The site on this Caudoviricetes minor tail protein poses a mixed chemical problem. Aromatic and aliphatic side chains, spread over strands and loops, lie among charged and mostly acidic groups, so a binder has to cover greasy surface while accommodating the charges beside it. The binder here is a nanobody, with binding loops CDR1, CDR2 and CDR3. All structures and binding outcomes below are computed predictions, not laboratory measurements.

Target sequence: MDERDYRWQKTDAADEGWRQLESIPAPALVVDAMGVEFFKASTDPAEEQYFDVTNMDDPRHMSPVWQTKAPYDYLAEPSDA

Starting nanobody: QVQLVESGGGPVEAGGSLRLSCAASGRTDIIAAMAWFRQAPGKEREFLSVLRPLSGSTSIADSVKGRFTMSRDPAKITVYLQMNGLKPEDTAVYYCAALGVENYLGLRDPNYYDDWGQGTQVTVSS

Predicted structure:
Amino acid sequence: MDERDYRWQKTDAADEGWRQLESIPAPALVVDAMGVEFFKASTDPAEEQYFDVTNMDDPRHMSPVWQTKAPYDYLAEPSDA
Amino acid sequence: QVQLVESGGGPVEAGGSLRLSCAASGRTDIIAAMAWFRQAPGKEREFLSVLRPLSGSTSIADSVKGRFTMSRDPAKITVYLQMNGLKPEDTAVYYCAALGVENYLGLRDPNYYDDWGQGTQVTVSS
Repeated sequence: MDERDYRWQKTDAADEGWRQLESIPAPALVVDAMGVEFFKASTDPAEEQYFDVTNMDDPRHMSPVWQTKAPYDYLAEPSDA
Repeated sequence: QVQLVESGGGPVEAGGSLRLSCAASGRTDIIAAMAWFRQAPGKEREFLSVLRPLSGSTSIADSVKGRFTMSRDPAKITVYLQMNGLKPEDTAVYYCAALGVENYLGLRDPNYYDDWGQGTQVTVSS
């Protein structure tokens, strides 16, 4: 019932970086090509979507399109669609 | 389905040190954070420390900062709590816990952790 099926998954490296980021579900722990770890909290672009979790006491909103490098590995539940 | 087993507890004199271990098994590749909590008799569980296994980064509760240090063994999903300068008020059952990805903002809240060990007793005598 409450068993979670989190899996490490990969974005499609053939896509442009912004499309790869858009494809990641939420919530997800994300790691970029250089090993930078961040969190995707929402798929709604009107919300604060991405957080730098380096300081676990003070996660800060970030803009991964400018601050990270594709491709991405991410840990999330698979989409039902 | 992560199994967690704590060890290293026991009696210790005030001012002494202990190193607790928590070994994870099962689906350990999906653990986003591992944490130590403790519970003294008649009290709620108290957050002590949290570690992200992938990066090794940690955060420590202010009440034990400078005395307790959390670390990991990257060859296994095993985390440690090094406890120095122990005091009688550190007497408690110490728990290891693991969190998936969905509650990254609740890293200090025990109610958000999905998987728990059975606990290991630490008893500090004066």

Residues are numbered sequentially along each chain, with no antibody numbering scheme. Each step alters the working design, the best one so far, and is compared with it.

## Step 1: Arg52 and Val101

Arginine 52 to leucine in CDR2 comes with valine 101 to phenylalanine in CDR3. Arg52 lies against the target's Val53 and Met56, and Val101 against its Tyr6, Pro27, Ala28, Leu29 and Phe39.

The variant is predicted to bind much more weakly and is dropped. It has no reliable pose from which to read contacts. A ring may be too large for the valine's niche, but the lost arginine could also matter.

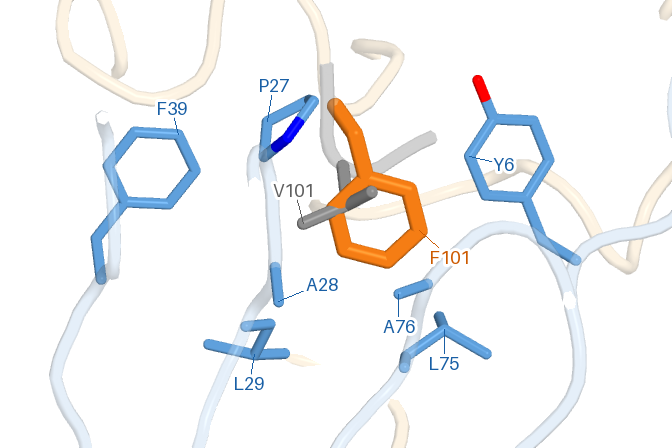
Valine 101 to phenylalanine near the target's Tyr6, Pro27, Leu29 and Phe39, with the old side chain gray, the new one orange and target residues blue. Each close-up shows one of several predicted models, with close polar atoms joined by dashes; the text follows the consensus of the predictions, so the two can differ.

## Step 2: Gly100 and Val101

Both substitutions fall in CDR3: glycine 100 to leucine and valine 101 to tyrosine. Gly100 only grazes the target's Tyr6, while Val101 occupies the hydrophobic niche beside it.

Predicted binding is far weaker, and the starting design stays. The complex again cannot be placed with confidence. Crowding by an aromatic ring at 101 would fit both steps, though replacing glycine could also strain the loop.

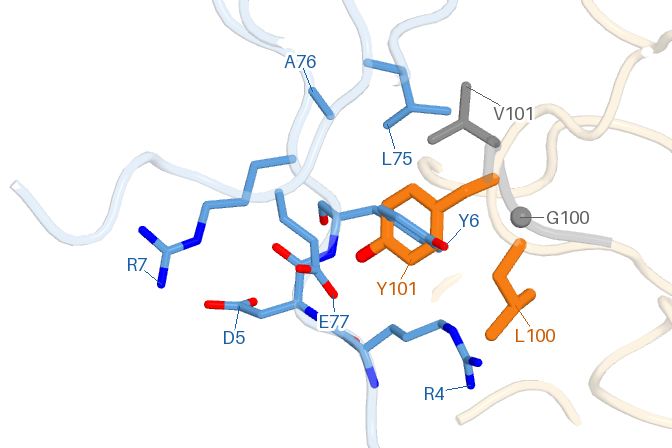
Glycine 100 to leucine and valine 101 to tyrosine, laid onto the earlier pose near the target's Tyr6, Leu75 and Ala76.

## Step 3: Asp29 and Val50

Aspartate 29 to valine in CDR1 accompanies valine 50 to methionine in CDR2. Asp29 hydrogen-bonds through its backbone to the target's Trp8, and Val50 rests on the target's Met56.

This pair is set aside, as it is predicted to bind much more weakly. No dependable arrangement emerges, so the cause is unresolved. Valine could in principle keep a backbone bond, but it may reshape the loop, or methionine may be too long.

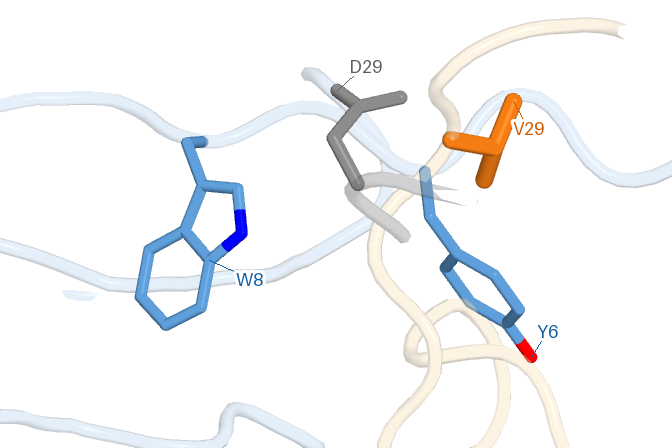
Aspartate 29 to valine, laid onto the earlier pose beside the target's Tyr6 and Trp8.

## Step 4: Tyr104 and Leu107

CDR3 receives tyrosine 104 to isoleucine and leucine 107 to isoleucine. Tyr104 contacts the target's Phe39 and Val53, and Leu107 its Met56.

The variant is predicted to bind more tightly and becomes the working design. Ile104 keeps the Phe39 contact and Ile107 the Met56 contact. The pose shifts: the binder's Val101 reaches the target's Ala76, while CDR1 loses hydrogen bonds to the target's Tyr6 and Trp8. Compact branched side chains may seat CDR3 better, though neither substitution can be credited alone.

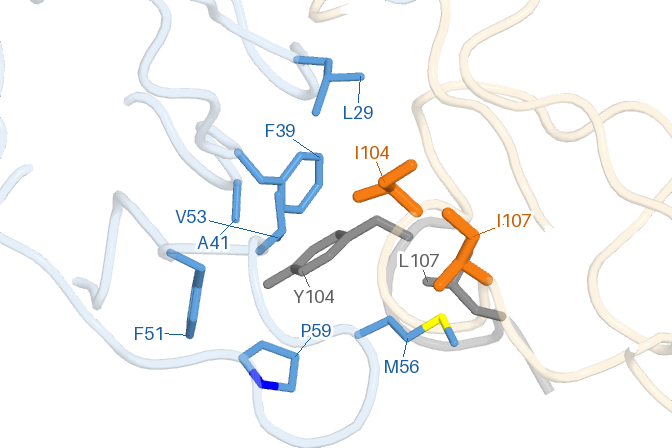
Tyrosine 104 to isoleucine and leucine 107 to isoleucine, with the target's Phe39, Val53 and Met56.

## Step 5: Arg52

The substitution is arginine 52 to serine. In the current pose, Arg52 forms a salt bridge with the target's Glu37 and a hydrogen bond to its Val53 backbone.

Predicted binding is about the same, so arginine stays. Ser52 hydrogen-bonds to Glu37 and touches the target's Met56, and a shift in pose restores the CDR1 hydrogen bonds. These gains may offset the lost salt bridge, which appears dispensable.

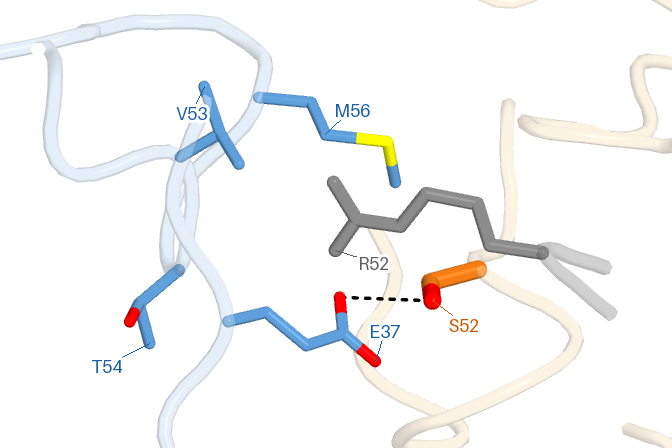
Arginine 52 to serine, with the target's Glu37, Val53 and Met56.

## Step 6: Thr28

In CDR1, threonine 28 to glutamine replaces a residue that just brushes the target's Tyr6.

The variant is predicted to bind about as tightly as before and is not adopted. Gln28 is equally marginal, which probably explains the indifference. New contacts elsewhere, including the binder's Leu54 with the target's Tyr74, bring no clear benefit.

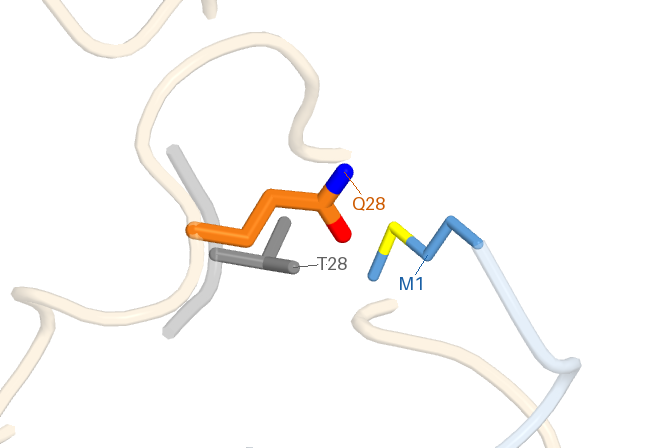
Threonine 28 to glutamine, with the target's Met1.

## Step 7: Thr28

Threonine 28 to valine swaps a hydroxyl for a methyl group at the same glancing contact with the target's Tyr6.

The prediction is essentially unchanged, and threonine remains. Val28 makes no persistent contact with the target. Polar and nonpolar residues fare alike here, suggesting that this position contributes little.

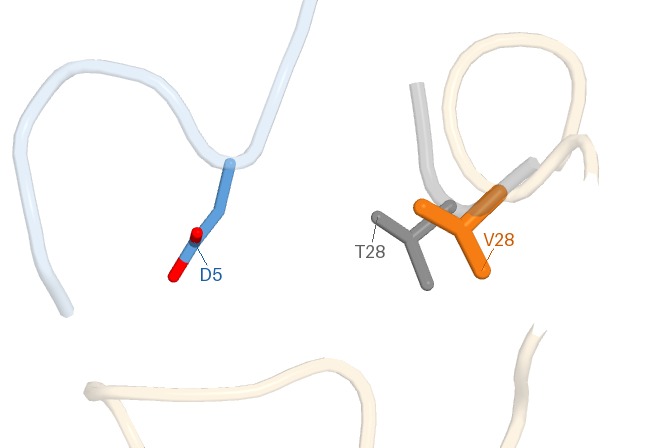
Threonine 28 to valine, with the target's Asp5.

## Step 8: Ile31

Isoleucine 31 to serine shrinks a CDR1 side chain that has only slight contact with the target's Tyr6.

Tighter binding is predicted, and Ser31 enters the working design. The serine only skims the target's Leu75, but the binder's Leu54 now meets the target's Tyr74, Val101 meets its Pro27, and Ser57 hydrogen-bonds to its Glu37. Removing bulk may let the neighboring loops settle, although some of these contacts also appear in step 6 without benefit.

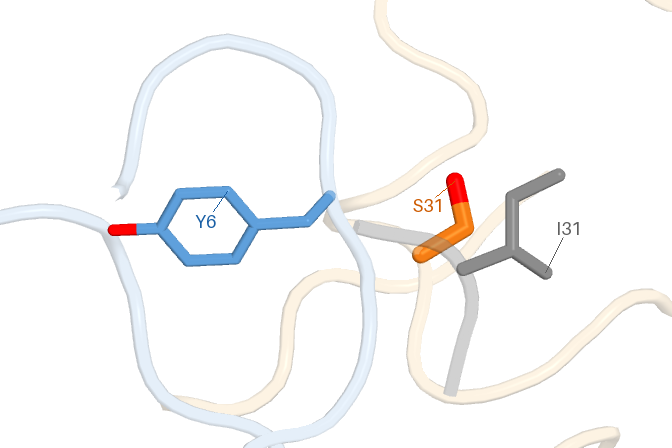
Isoleucine 31 to serine, with the target's Tyr6.

## Step 9: Arg52

Arginine 52 to glutamate reverses a charge. Arg52 now lies along the target's Glu37, Val53 and Met56, retaining its salt bridge and its hydrogen bond to the Val53 backbone.

The reversal is predicted to bind much more weakly and is discarded. No convincing pose remains. Since neutral serine is tolerated, repulsion from Glu37 is a likelier cause than the loss of arginine itself.

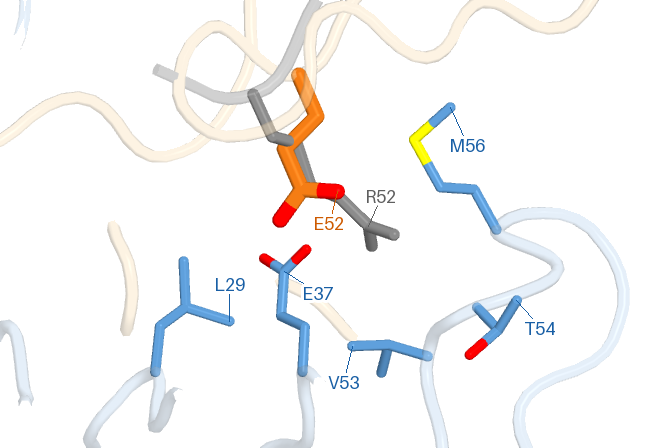
Arginine 52 to glutamate, with the target's Glu37, Val53 and Met56.

## Step 10: Ser31 and Leu105

Serine 31 to isoleucine is combined with leucine 105 to valine in CDR3. Ser31 is at the fringe of the target's Leu75, whereas Leu105 sits against its Phe39, Phe51 and Pro59.

Predicted binding weakens sharply, so neither is kept. The model finds no trustworthy placement. Ile31 undoes an earlier gain but is compatible with a defined pose in earlier designs, which suggests, without isolating it, that valine is too short at 105.

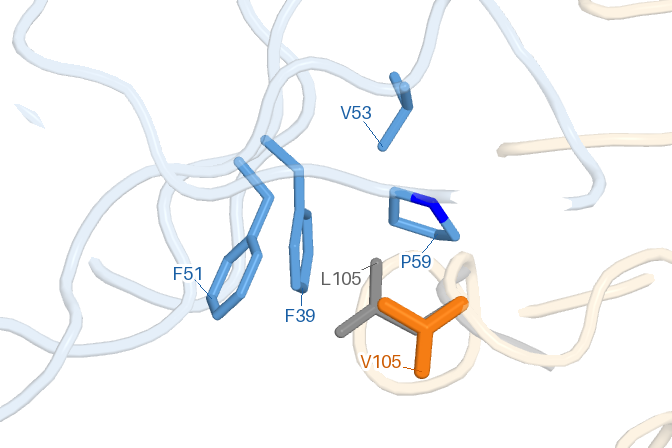
Leucine 105 to valine, with the target's Phe39, Phe51 and Pro59.

## Step 11: Ile30 and Leu54

Isoleucine 30 to leucine in CDR1 is paired with leucine 54 to proline in CDR2. Ile30 touches the target's Pro78, and Leu54 nestles among its Trp8, Leu29, Val30, Val31 and Tyr74.

The variant is predicted to bind more weakly and is not retained. Leu30 preserves the Pro78 contact, but Pro54 reaches only Trp8. Poorer filling of this hydrophobic patch is the likely cost, though the substitutions are not tested separately.

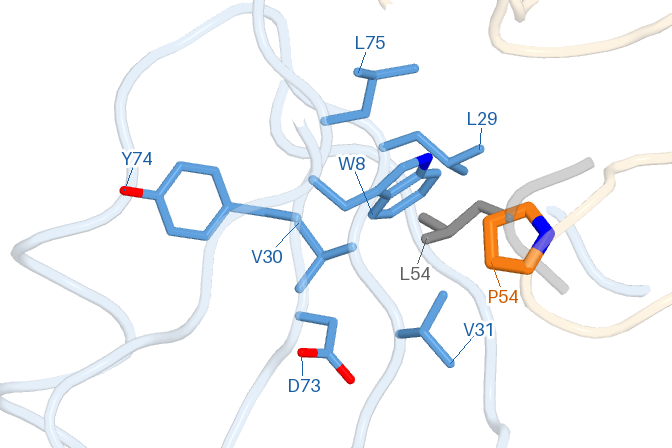
Leucine 54 to proline, with the target's Trp8, Leu29, Val30, Val31 and Tyr74.

## Step 12: Ser31

Serine 31 to proline puts a ring into the CDR1 backbone, where serine only grazes the target's Leu75.

With proline the nanobody is predicted to bind more tightly, and this becomes the working design. Pro31 hardly contacts Leu75 either, but the pose shifts. The binder's Ile30 gains a backbone-to-backbone hydrogen bond with the target's Tyr6 and settles against its Trp8 and Leu75. The binder's Glu102 also moves clear of the like-charged target Glu77. Proline probably acts indirectly, holding CDR1 in a useful shape.

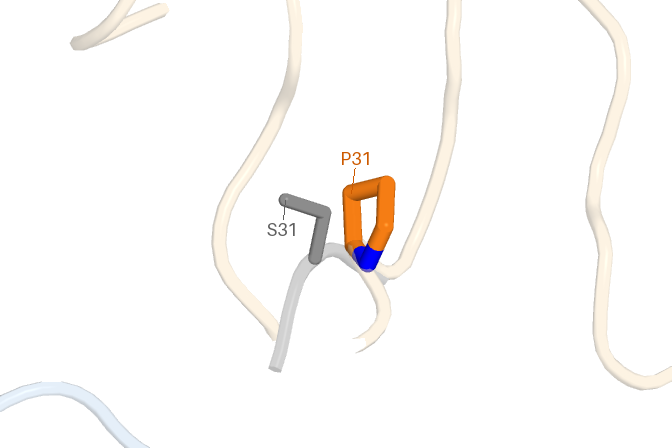
Serine 31 to proline, with no target residue close enough to be drawn.

## Step 13: Ser55

In CDR2, serine 55 to aspartate replaces a hydroxyl that hydrogen-bonds to the target's Glu37.

Much weaker binding is predicted, and serine stays. Asp55 puts a negative charge next to Glu37, and the binder's Ile30 loses its Tyr6 bond and Trp8 contact on the target. As at position 52, repulsion between carboxylates is a plausible cause.

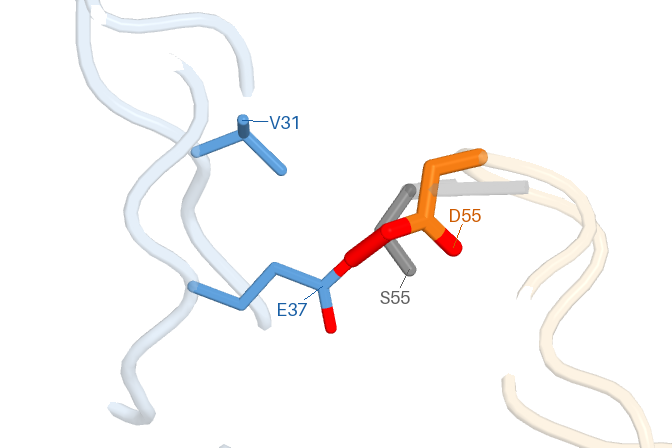
Serine 55 to aspartate, with the target's Val31 and Glu37.

## Step 14: Arg27 and Ser55

Arginine 27 to valine in CDR1 comes with serine 55 to arginine. Arg27 lies at the edge of the target's Arg4, and Ser55 bonds to its Glu37.

The pair is predicted to bind far more weakly and is dropped. Arg55 does form a salt bridge with Glu37 and a hydrogen bond to the target's Gly35 backbone, while Val27 brushes its Tyr6. However, the binder's Asp29 loses contact with the target's Asp5 and Tyr6, and Ile30 loses its backbone bond. Either substitution might disturb CDR1, and the added salt bridge does not compensate.

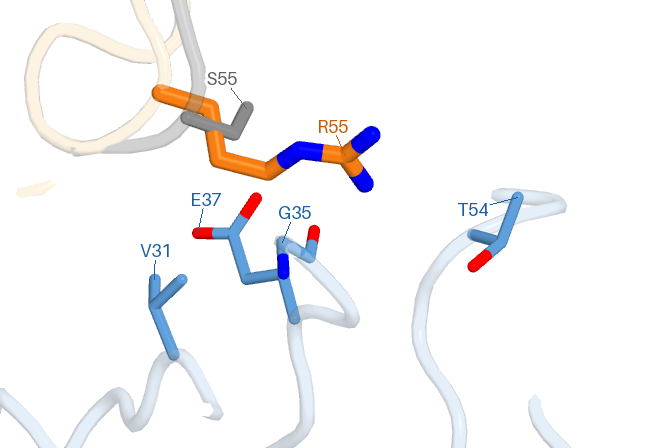
Serine 55 to arginine, with the target's Gly35 and Glu37.

## Step 15: Leu54

Leucine 54 to methionine removes a branch from a side chain now surrounded by the target's Trp8, Leu29, Val30, Val31, Asp73, Tyr74 and Leu75.

Methionine is predicted to bind more weakly, so leucine remains. Met54 no longer reaches Leu29, Val30 or Leu75, and the backbone bond from the binder's Ile30 disappears. Together with the proline variant, this suggests that the patch needs leucine's shape as well as its hydrophobicity.

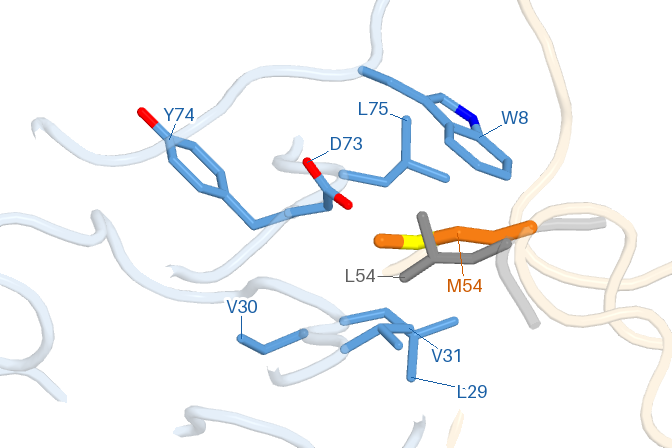
Leucine 54 to methionine, with the target's Trp8, Leu29, Val31, Tyr74 and Leu75.

## Step 16: Leu99

Leucine 99 to tyrosine enlarges a CDR3 residue that has no lasting contact with the target.

The variant is predicted to bind much more weakly and is not kept. Tyr99 also stays off the target, yet CDR1 rearranges: the binder's Asp29 and Ile30 trade their contacts with the target's Tyr6 for hydrogen bonds to its Trp8. The ring may disturb packing within the nanobody, but the contacts do not explain the size of the loss.

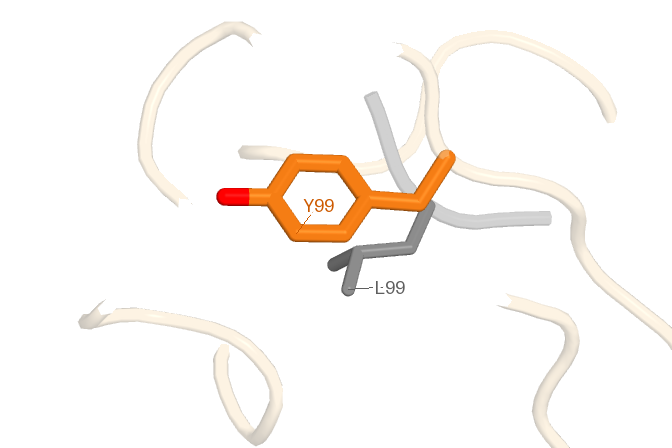
Leucine 99 to tyrosine, with no target residue close enough to be drawn.

## What the target wants

The best design is that of step 12, carrying isoleucine 31 to proline, tyrosine 104 to isoleucine and leucine 107 to isoleucine. It is predicted to bind much more tightly than the start, with moderate confidence in the modelled interface.

Final nanobody: QVQLVESGGGPVEAGGSLRLSCAASGRTDIPAAMAWFRQAPGKEREFLSVLRPLSGSTSIADSVKGRFTMSRDPAKITVYLQMNGLKPEDTAVYYCAALGVENILGIRDPNYYDDWGQGTQVTVSS

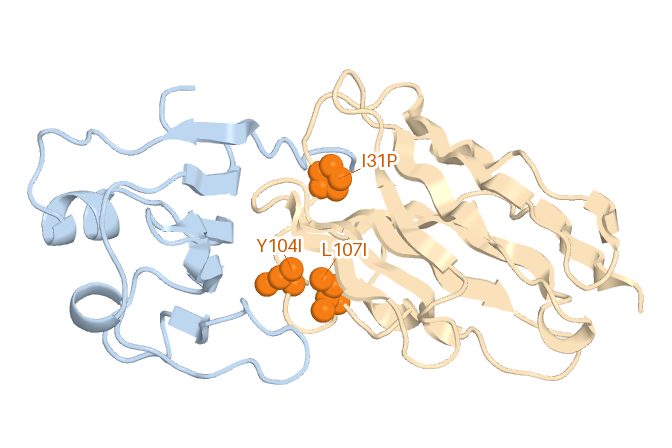
The final complex, with the target pale blue, the binder pale orange and side chains that differ from the start as orange spheres.

The predictions favor aliphatic side chains fitted closely to the target's hydrophobic patches. The binder's Leu54 fills the patch around the target's Trp8, Val31 and Tyr74, and Val101 sits among its Tyr6, Pro27 and Leu29. In CDR3, Ile104 meets the target's Phe39 and Leu105 its Pro59. The target's Met56 is covered by the binder's Val50, Ile107 and framework Phe47, with Arg108 alongside forming a salt bridge to the target's Asp57.

Facing the target's Glu37, the predictions favor hydrogen-bond donors on the binder: arginine or serine at 52, and serine at 55. In CDR1 they favor proline at 31, with Ile30 bonded to the target's Tyr6 backbone, while position 28 is tolerant.

They disfavor acids at binder positions 52 and 55, methionine at 54 and tyrosine at 99. Aromatic rings at 101, valine at 105, proline at 54 and arginine at 55 also look best avoided, though that evidence comes only from paired substitutions.